Scientist: An exposed phenylalanine sits amid the binding site on our target, a Sigma-70 family RNA polymerase sigma factor from Chitinophaga.

The target sequence is: MLHLTDSELLELVKKGGESAFTILYNRYQPVMLTVARKKLLNHQEAEDIVQEIFTSFWQRRSHIPSGIPVKHYFLKAVHFQYAYKCRNNAVARKYEMHLWHTLQEECELHYLESKELGQQIHTAMQKISAPACRKIFELAYIEDKSCSEIATSLNICTQVVRNQTSRALKVLREELKLVV

The starting minibinder is: MTERQRERLERLRQLEELAFYILDKIFNDDGDDDIHGEFFDRFLLIVDDDDEDEVELFLFLTDVFEAARSGKITAEQARRLIAFRFSRARRRVQ

Predicted complex (target, then binder):
């Protein structure tokens, strides 16, 4: 059974084959853990991410299409689960949804509220002491630049962009006293 | 338009189709507790593993679906947010 391809093992897993699942786990858990550890400072969080992915994969096995590139699927899962775990900024999510909702309604009765929110955010941004941090936040949320565009523009990696955005949002949360 | 741009636009088309499919499942509520897993699995099958714009899109859609499932936004509001976000994503490709 160890000689089987990923595609063959996946088909056995989809039929409830626990031995095939164990082989896929042993085949890919080490590289997934290595990738997760490079992204995370917390060793336990890296282990948790990998276990969550395999738990979900087993539970949903009947819904996984045949013939997928299993290794790439698992490595993408690590990447997106890491991003999800690191998106701990409730302020960022609420601001983005509020901004887009306001833009959808801006042509009617809420124009002044949108303008006031923008002014309040701009004023609070002036209290971010690190100019680079303030600039990154402005590019991301005011100028609507992607993380990749900001990273390229400032010659920094995307993780720095996300970290600086998180710092800025923490300051804004405190200054605007936003309800969680 | 380059072949890379064409591929990115096709991925965005597939992701938008997925997003509306998942949203319809949320509001039709047939008792499927599997909606988050289905979204995650199908999203991973479409995206490129190095595209940070697709990561941002994943996180946005997750927030929209959570707001929709909790009743914080209506189906119409969710559809407008999704459509607007994908329109923006397509402009960034060009």
């Amino acid at each position: 059974m160890l000689h089987l391809t990923d595609s063959e093992l996946l088909e056995l897993v989809k039929k409830g084959g626990e031995s095939a699942f164990t082989i896929l786990y042993n085949r890919y858990q080490p590289v997934m853990l290595t990738v997760a550890r490079k992204k995370l400072l917390n060793h336990q969080e890296a282990e948790d991410i990998v276990q969550e992915i395999f738990t979900s994969f087993w539970q949903r096995r009947s819904h996984i299409p045949s013939g997928i590139p299993v290794k790439h699927y698992f490595l993408k899962a690590v990447h997106f689960q890491y991003a999800y775990k690191c998106r701990n900024n409730a302020v960022a999510r609420k601001y983005e949804m509020h901004l887009w909702h306001t833009l959808q309604e801006e042509c009617e009765l809420h124009y002044l509220e949108s303008k006031e929110l923008g002014q309040q955010i701009h004023t609070a941004m002036q209290k971010i002491s690190a100019p680079a941090c303030r600039k990154i936040f402005e590019l991301a949320y005011i100028e609507d630049k992607s993380c990749s565009e900001i990273a390229t523009s400032l010659n920094i990696c995307t993780q720095v962009v996300r970290n600086q955005t998180s710092r800025a949002l923490k300051v804004l949360r405190e200054e605007l006293k936003l309800v969680v | 338009m380059t072949e890379r741009q064409r591929e990115r636009l096709e991925r965005l088309r597939q992701l938008e189709e997925l997003a509306f499919y998942i949203l319809d499942k949320i509001f039709n509520d047939d008792g499927d507790d599997d909606i988050h897993g289905e979204f995650f699995d199908r999203f991973l099958l479409i995206v490129d593993d190095d595209d940070e714009d697709e990561v941002e899109l994943f996180l946005f859609l997750t927030d929209v679906f959570e707001a929709a499932r909790s009743g914080k936004i209506t189906a119409e509001q969710a559809r407008r947010l999704i459509a607007f976000r994908f329109s923006r994503a397509r402009r960034r490709v060009q």

What surrounds that phenylalanine?

Colleague: That is target Phe80, covered by binder helices 2 and 3 and the loop between them. All structures and binding effects here are computed, not measured. Each mutant is compared with the best design so far, the reference.

Scientist: What is the expected affinity change for D63Y?

Colleague: None to speak of. In helix 3, binder Asp63 forms a salt bridge with target Arg93. Tyrosine instead lies against target Ala92 and hydrogen-bonds to Glu96 in a shifted pose, apparently an even trade. The reference stays.

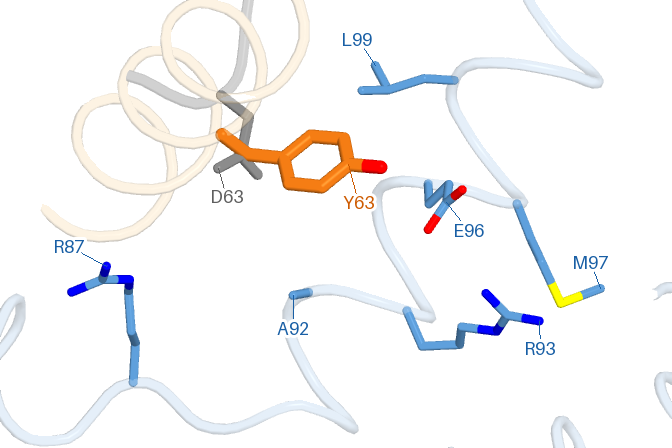
D63Y, with the old side chain gray, the new one orange, and target residues including Ala92, Arg93 and Glu96 blue. Throughout, dashed lines are the polar contacts of just the one model drawn; the text goes by what most predictions agree on, which may be fewer bonds.

Scientist: Would I73Y be expected to bind less well than the reference?

Colleague: No, comparable binding is predicted, so it isn't kept. The binder's loop isoleucine has no lasting partner. Tyrosine reaches target Met97 and His101, but binder Arg88 stops packing against target Asp144.

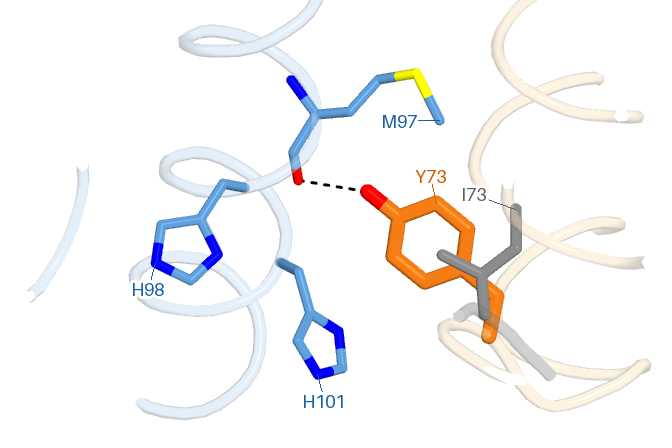
I73Y beside target Met97, His98 and His101.

Scientist: Is L44V+V47D+F60Y neutral for binding?

Colleague: No, it's predicted to be detrimental, and is dropped. In helix 2, Val44 loses leucine's contacts with target Ala77 and Phe80. In the loop, Asp47 gives up Phe80 for a salt bridge with target Lys76, and both positions lose their backbone hydrogen bonds to that lysine. Binder Tyr60 reaches target Leu103 as the pose shifts. Uncovering Phe80 may be the cost, though no change is isolated.

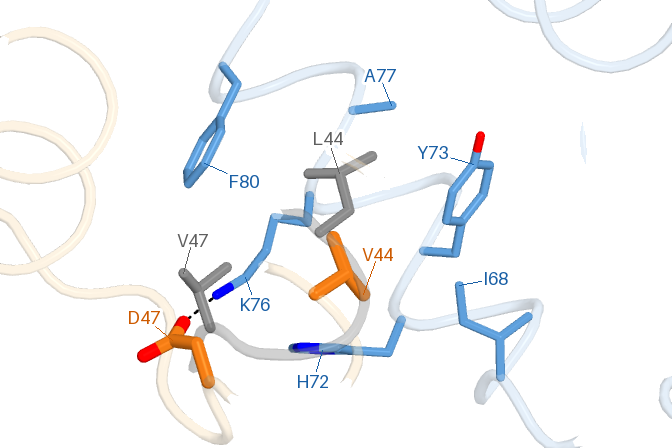
L44V+V47D with target Tyr73, Lys76, Ala77 and Phe80.

Scientist: For V55T, which way does binding move, if at all?

Colleague: Upward: predicted binding improves, and this becomes the reference. Binder Val55, in helix 3, rests against target His79 and Phe80. Threonine is similar in shape but has a hydroxyl, and it hydrogen-bonds to His79. A polar partner probably suits that histidine better than a methyl group does.

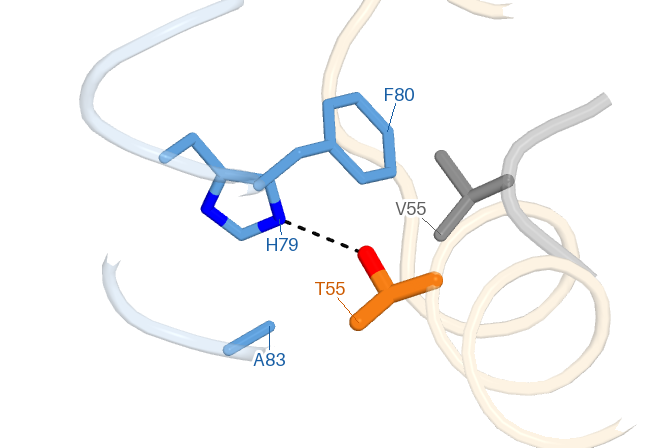
V55T with target His79, Phe80 and Ala83.

Scientist: What affinity change is expected from G37K+T62V?

Colleague: An increase, so both carry forward. In helix 2, Gly37 makes a backbone hydrogen bond to target Arg60, whereas lysine lies against target Ser56 and hydrogen-bonds to Gln59. In helix 3, the more hydrophobic Val62 keeps threonine's contact with target Tyr84 and adds Arg87. The pose shifts, with binder Asp49 bonding to target His72 and binder Asp34 losing its salt bridge. Either change could be responsible.

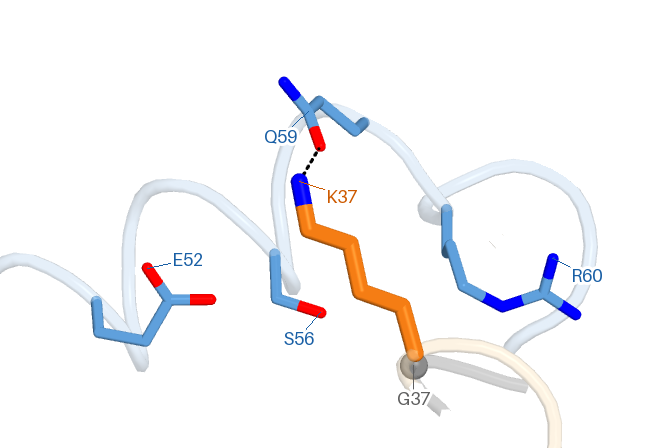
G37K with target Ser56, Gln59 and Arg60.

Scientist: Is weaker binding expected from D41S+R88K?

Colleague: Yes, weaker binding is predicted, and the reference stands. Binder Asp41, in helix 2, packs against target Arg60 and Ile64 and pairs with the arginine's charge, while serine only grazes the site. In helix 4, Lys88 turns a marginal contact with target Asp144 into a salt bridge, which seemingly doesn't compensate.

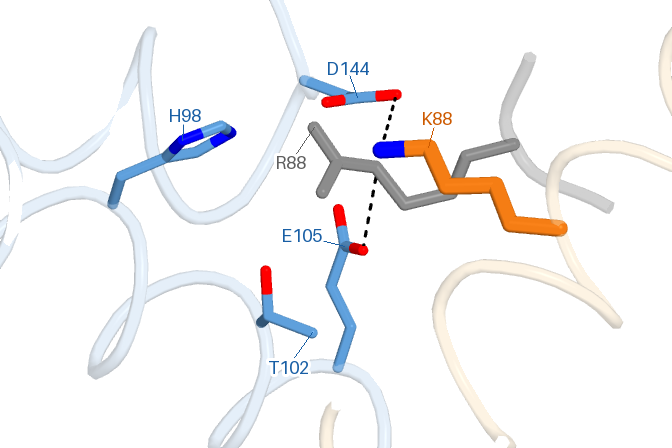
R88K with target Glu105 and Asp144.

Scientist: Is I73Y a neutral change on the current reference?

Colleague: Yes, neutral in the prediction, and it is left out. Neither side chain holds a contact from this binder loop. The pose moves, and binder Asp63 loses a salt bridge to target Arg87.

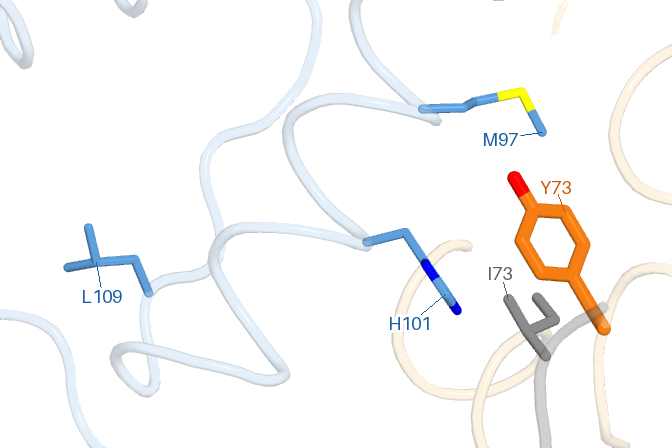
I73Y with target Met97, His101 and Leu109.

Scientist: In which direction does L44P+E54Y take binding?

Colleague: Neither, as modelled, so the reference is unchanged. Binder Pro44 keeps leucine's contacts with target Tyr73, Lys76, Ala77 and Phe80, including the backbone hydrogen bond. Position 54, in helix 3, only brushes Phe80 either way. In the shifted pose, binder Phe40 moves from target Ala77 and Phe80 to Tyr84.

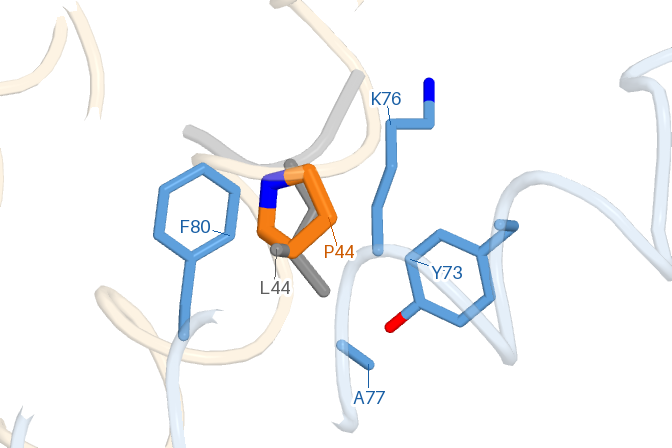
L44P with target Tyr73, Lys76, Ala77 and Phe80.

Scientist: What is the expected affinity change for D41F+D63M?

Colleague: Nothing appreciable, and the pair isn't adopted. Binder Phe41 gives up the salt bridge to target Arg60 but still packs against it and Ile64, adding His63. Binder Met63 trades a salt bridge with target Arg87 for contact with Glu96. Added packing may offset the lost charge pairs.

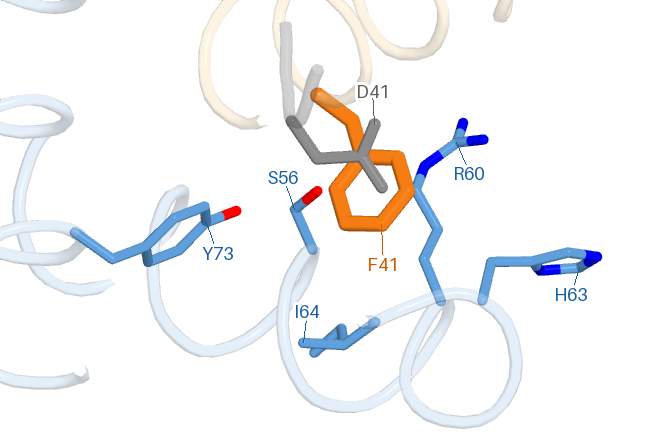
D41F with target Arg60, His63 and Ile64.

Scientist: Is D41A+L45R+R92F expected to bind less well?

Colleague: Yes, far weaker binding is predicted, so it is discarded. Binder Ala41 hardly reaches target Arg60. In helix 2, Leu45 sits against target Pro65, Ile68 and Tyr73; arginine keeps only Pro65 and bonds to the backbone of target His63. In helix 4, Phe92 loses arginine's faint contact with target Asp144. Lost packing at 41 and a charge on a hydrophobic patch at 45 are plausible causes, but can't be separated.

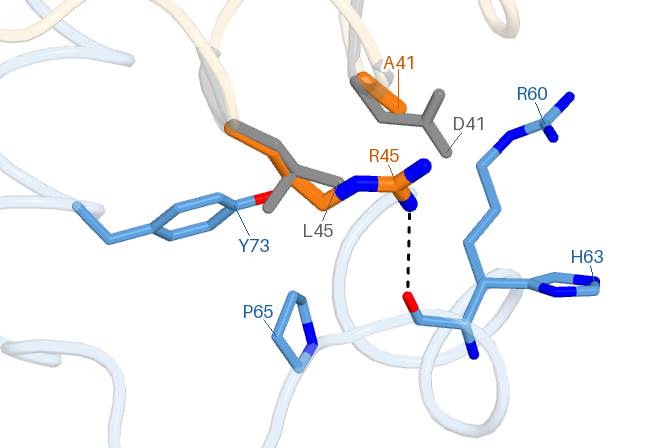
L45R+D41A with target Arg60, His63, Pro65 and Tyr73, the old binder laid onto the new pose.

Scientist: Is D41F+L44P+F84Y neutral as far as binding goes?

Colleague: No, it's predicted to be beneficial, and all three enter the reference. Binder Phe41 replaces the salt bridge with packing across target Arg60, His63 and Ile64, plus a backbone hydrogen bond to target Tyr73. Binder Pro44 preserves leucine's contacts. The pose shifts, and binder residue 84, in helix 4, moves from target Thr102 and Glu105 to Leu103. D41F and L44P each appear in an earlier neutral mutant, so the gain could come from their pairing, from F84Y, or from all three.

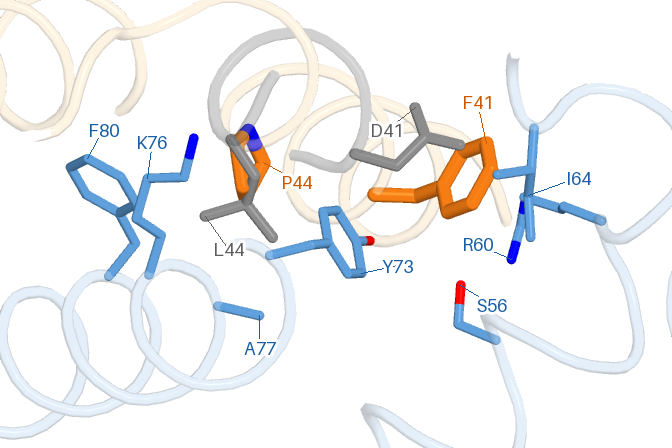
L44P+D41F with target Arg60, Ile64, Tyr73 and Phe80.

Scientist: Which way does binding go with F40Q+L59V+L81F?

Colleague: No directional change is predicted, and the reference holds. In helix 2, Gln40 hydrogen-bonds to target Gln81, where phenylalanine packs. In helix 3, the shorter Val59 keeps target Arg87 but loses Ala83. In helix 4, Phe81 adds target Leu103, Gln104 and Cys107 to leucine's contact with Trp100. Binder Glu66 loses its bonds to target Tyr84 and Arg87 as the pose shifts, so gains and losses may cancel.

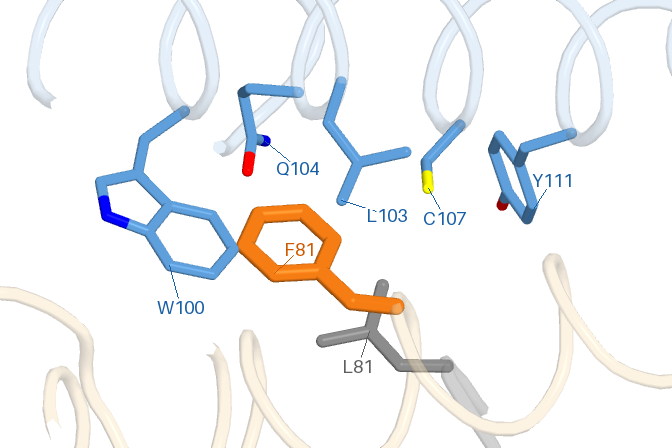
L81F with target Trp100, Leu103, Gln104 and Cys107.

Scientist: What affinity change should we expect from L45K+F58M?

Colleague: A large decrease, so neither is kept. In the reference, binder Leu45 covers target Pro65 and Tyr73, and binder Phe58, in helix 3, meets target Phe80. The mutant can't be placed reliably, so its contacts are unknown. Disturbing two hydrophobic contacts at once is a possible explanation.

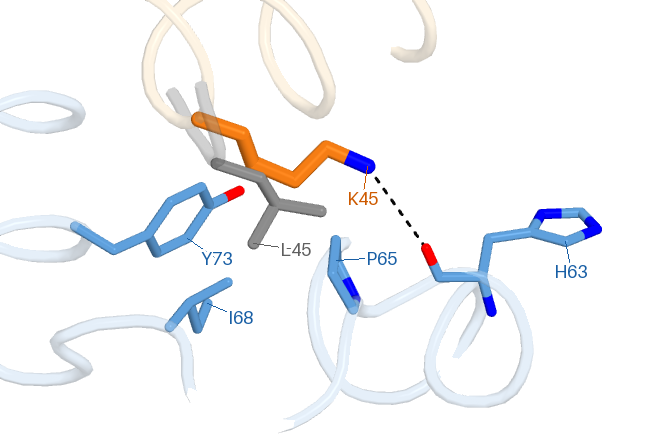
L45K with target Pro65, Ile68 and Tyr73.

Scientist: Would weaker binding be expected for F60Y+Q77K?

Colleague: No, similar binding is predicted, and the reference remains. Binder position 60 has no stable partner with either ring. In helix 4, Gln77 has none either, and lysine merely skims target Glu105.

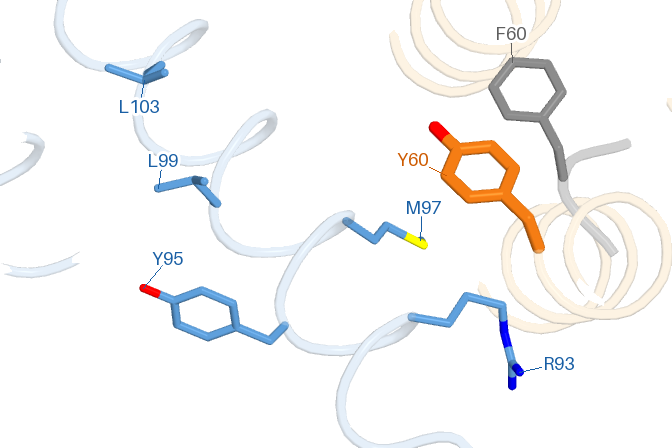
F60Y with target Met97, Leu99 and Leu103.

Scientist: Is A19G+F60Y neutral?

Colleague: Yes, it's computed to be neutral, and isn't carried forward. Neither binder position 19, in helix 1, nor 60 engages the target before or after. A shifted pose gives binder Glu38 a salt bridge to target Arg60, without evident benefit.

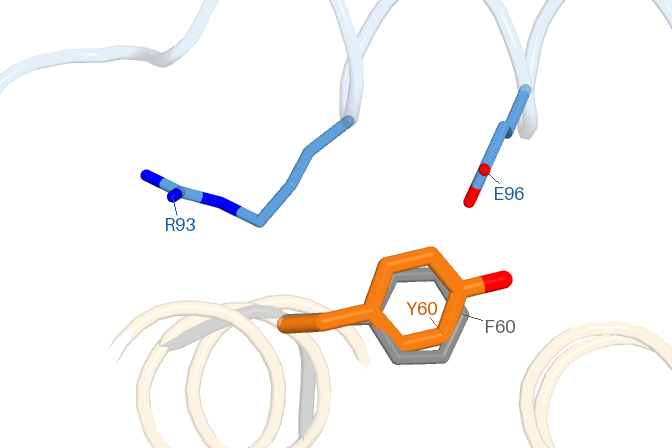
F60Y with target Arg93 and Glu96, the old binder laid onto the new pose.

Scientist: For D63M alone, what is the direction of any change?

Colleague: Predicted binding stays level, so aspartate remains. Binder Asp63 now scarcely meets target Arg87. Methionine rests against target Glu96, while the pose shifts and binder Leu59 loses contact with Arg87.

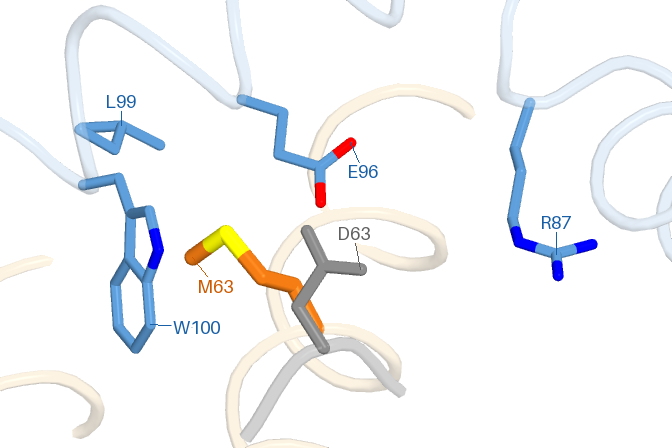
D63M with target Arg87, Glu96 and Trp100.

Scientist: Which design comes out best overall?

Colleague: The one carrying G37K+D41F+L44P+V55T+T62V+F84Y. It is predicted to bind far better than the start, with a confidently modelled interface.

Its sequence is: MTERQRERLERLRQLEELAFYILDKIFNDDGDDDIHKEFFFRFPLIVDDDDEDETELFLFLVDVFEAARSGKITAEQARRLIAYRFSRARRRVQ

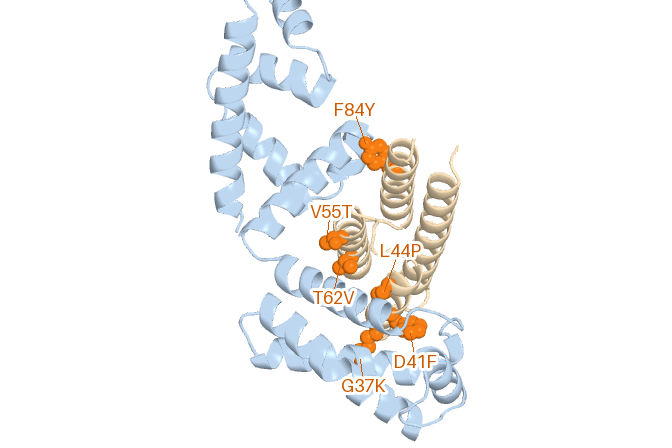
The final complex, with the target pale blue, the binder pale orange, and side chains that differ from the start as orange spheres.

Scientist: So what does this target want from a binder?

Colleague: The predictions favor a hydrophobic cover over target Phe80, supplied by binder Phe43, Val47, Phe58 and proline or leucine at 44. Beside it, they favor threonine at 55 to hydrogen-bond with target His79, the only gain traced to a single change. Binder Leu45 suits the patch at target Pro65 and Tyr73, and position 41 appears to need enough reach to pack against target Arg60 and Ile64, with charge optional. Binder Lys37, Val62 and Tyr84 belong to favored combinations, though their individual worth is unresolved.

The predictions argue against small residues at binder position 41, positive charge at 45, and withdrawing contacts from target Phe80, although each warning rests on mutants with several changes. New peripheral contacts from binder positions 63 and 73 bring no predicted gain.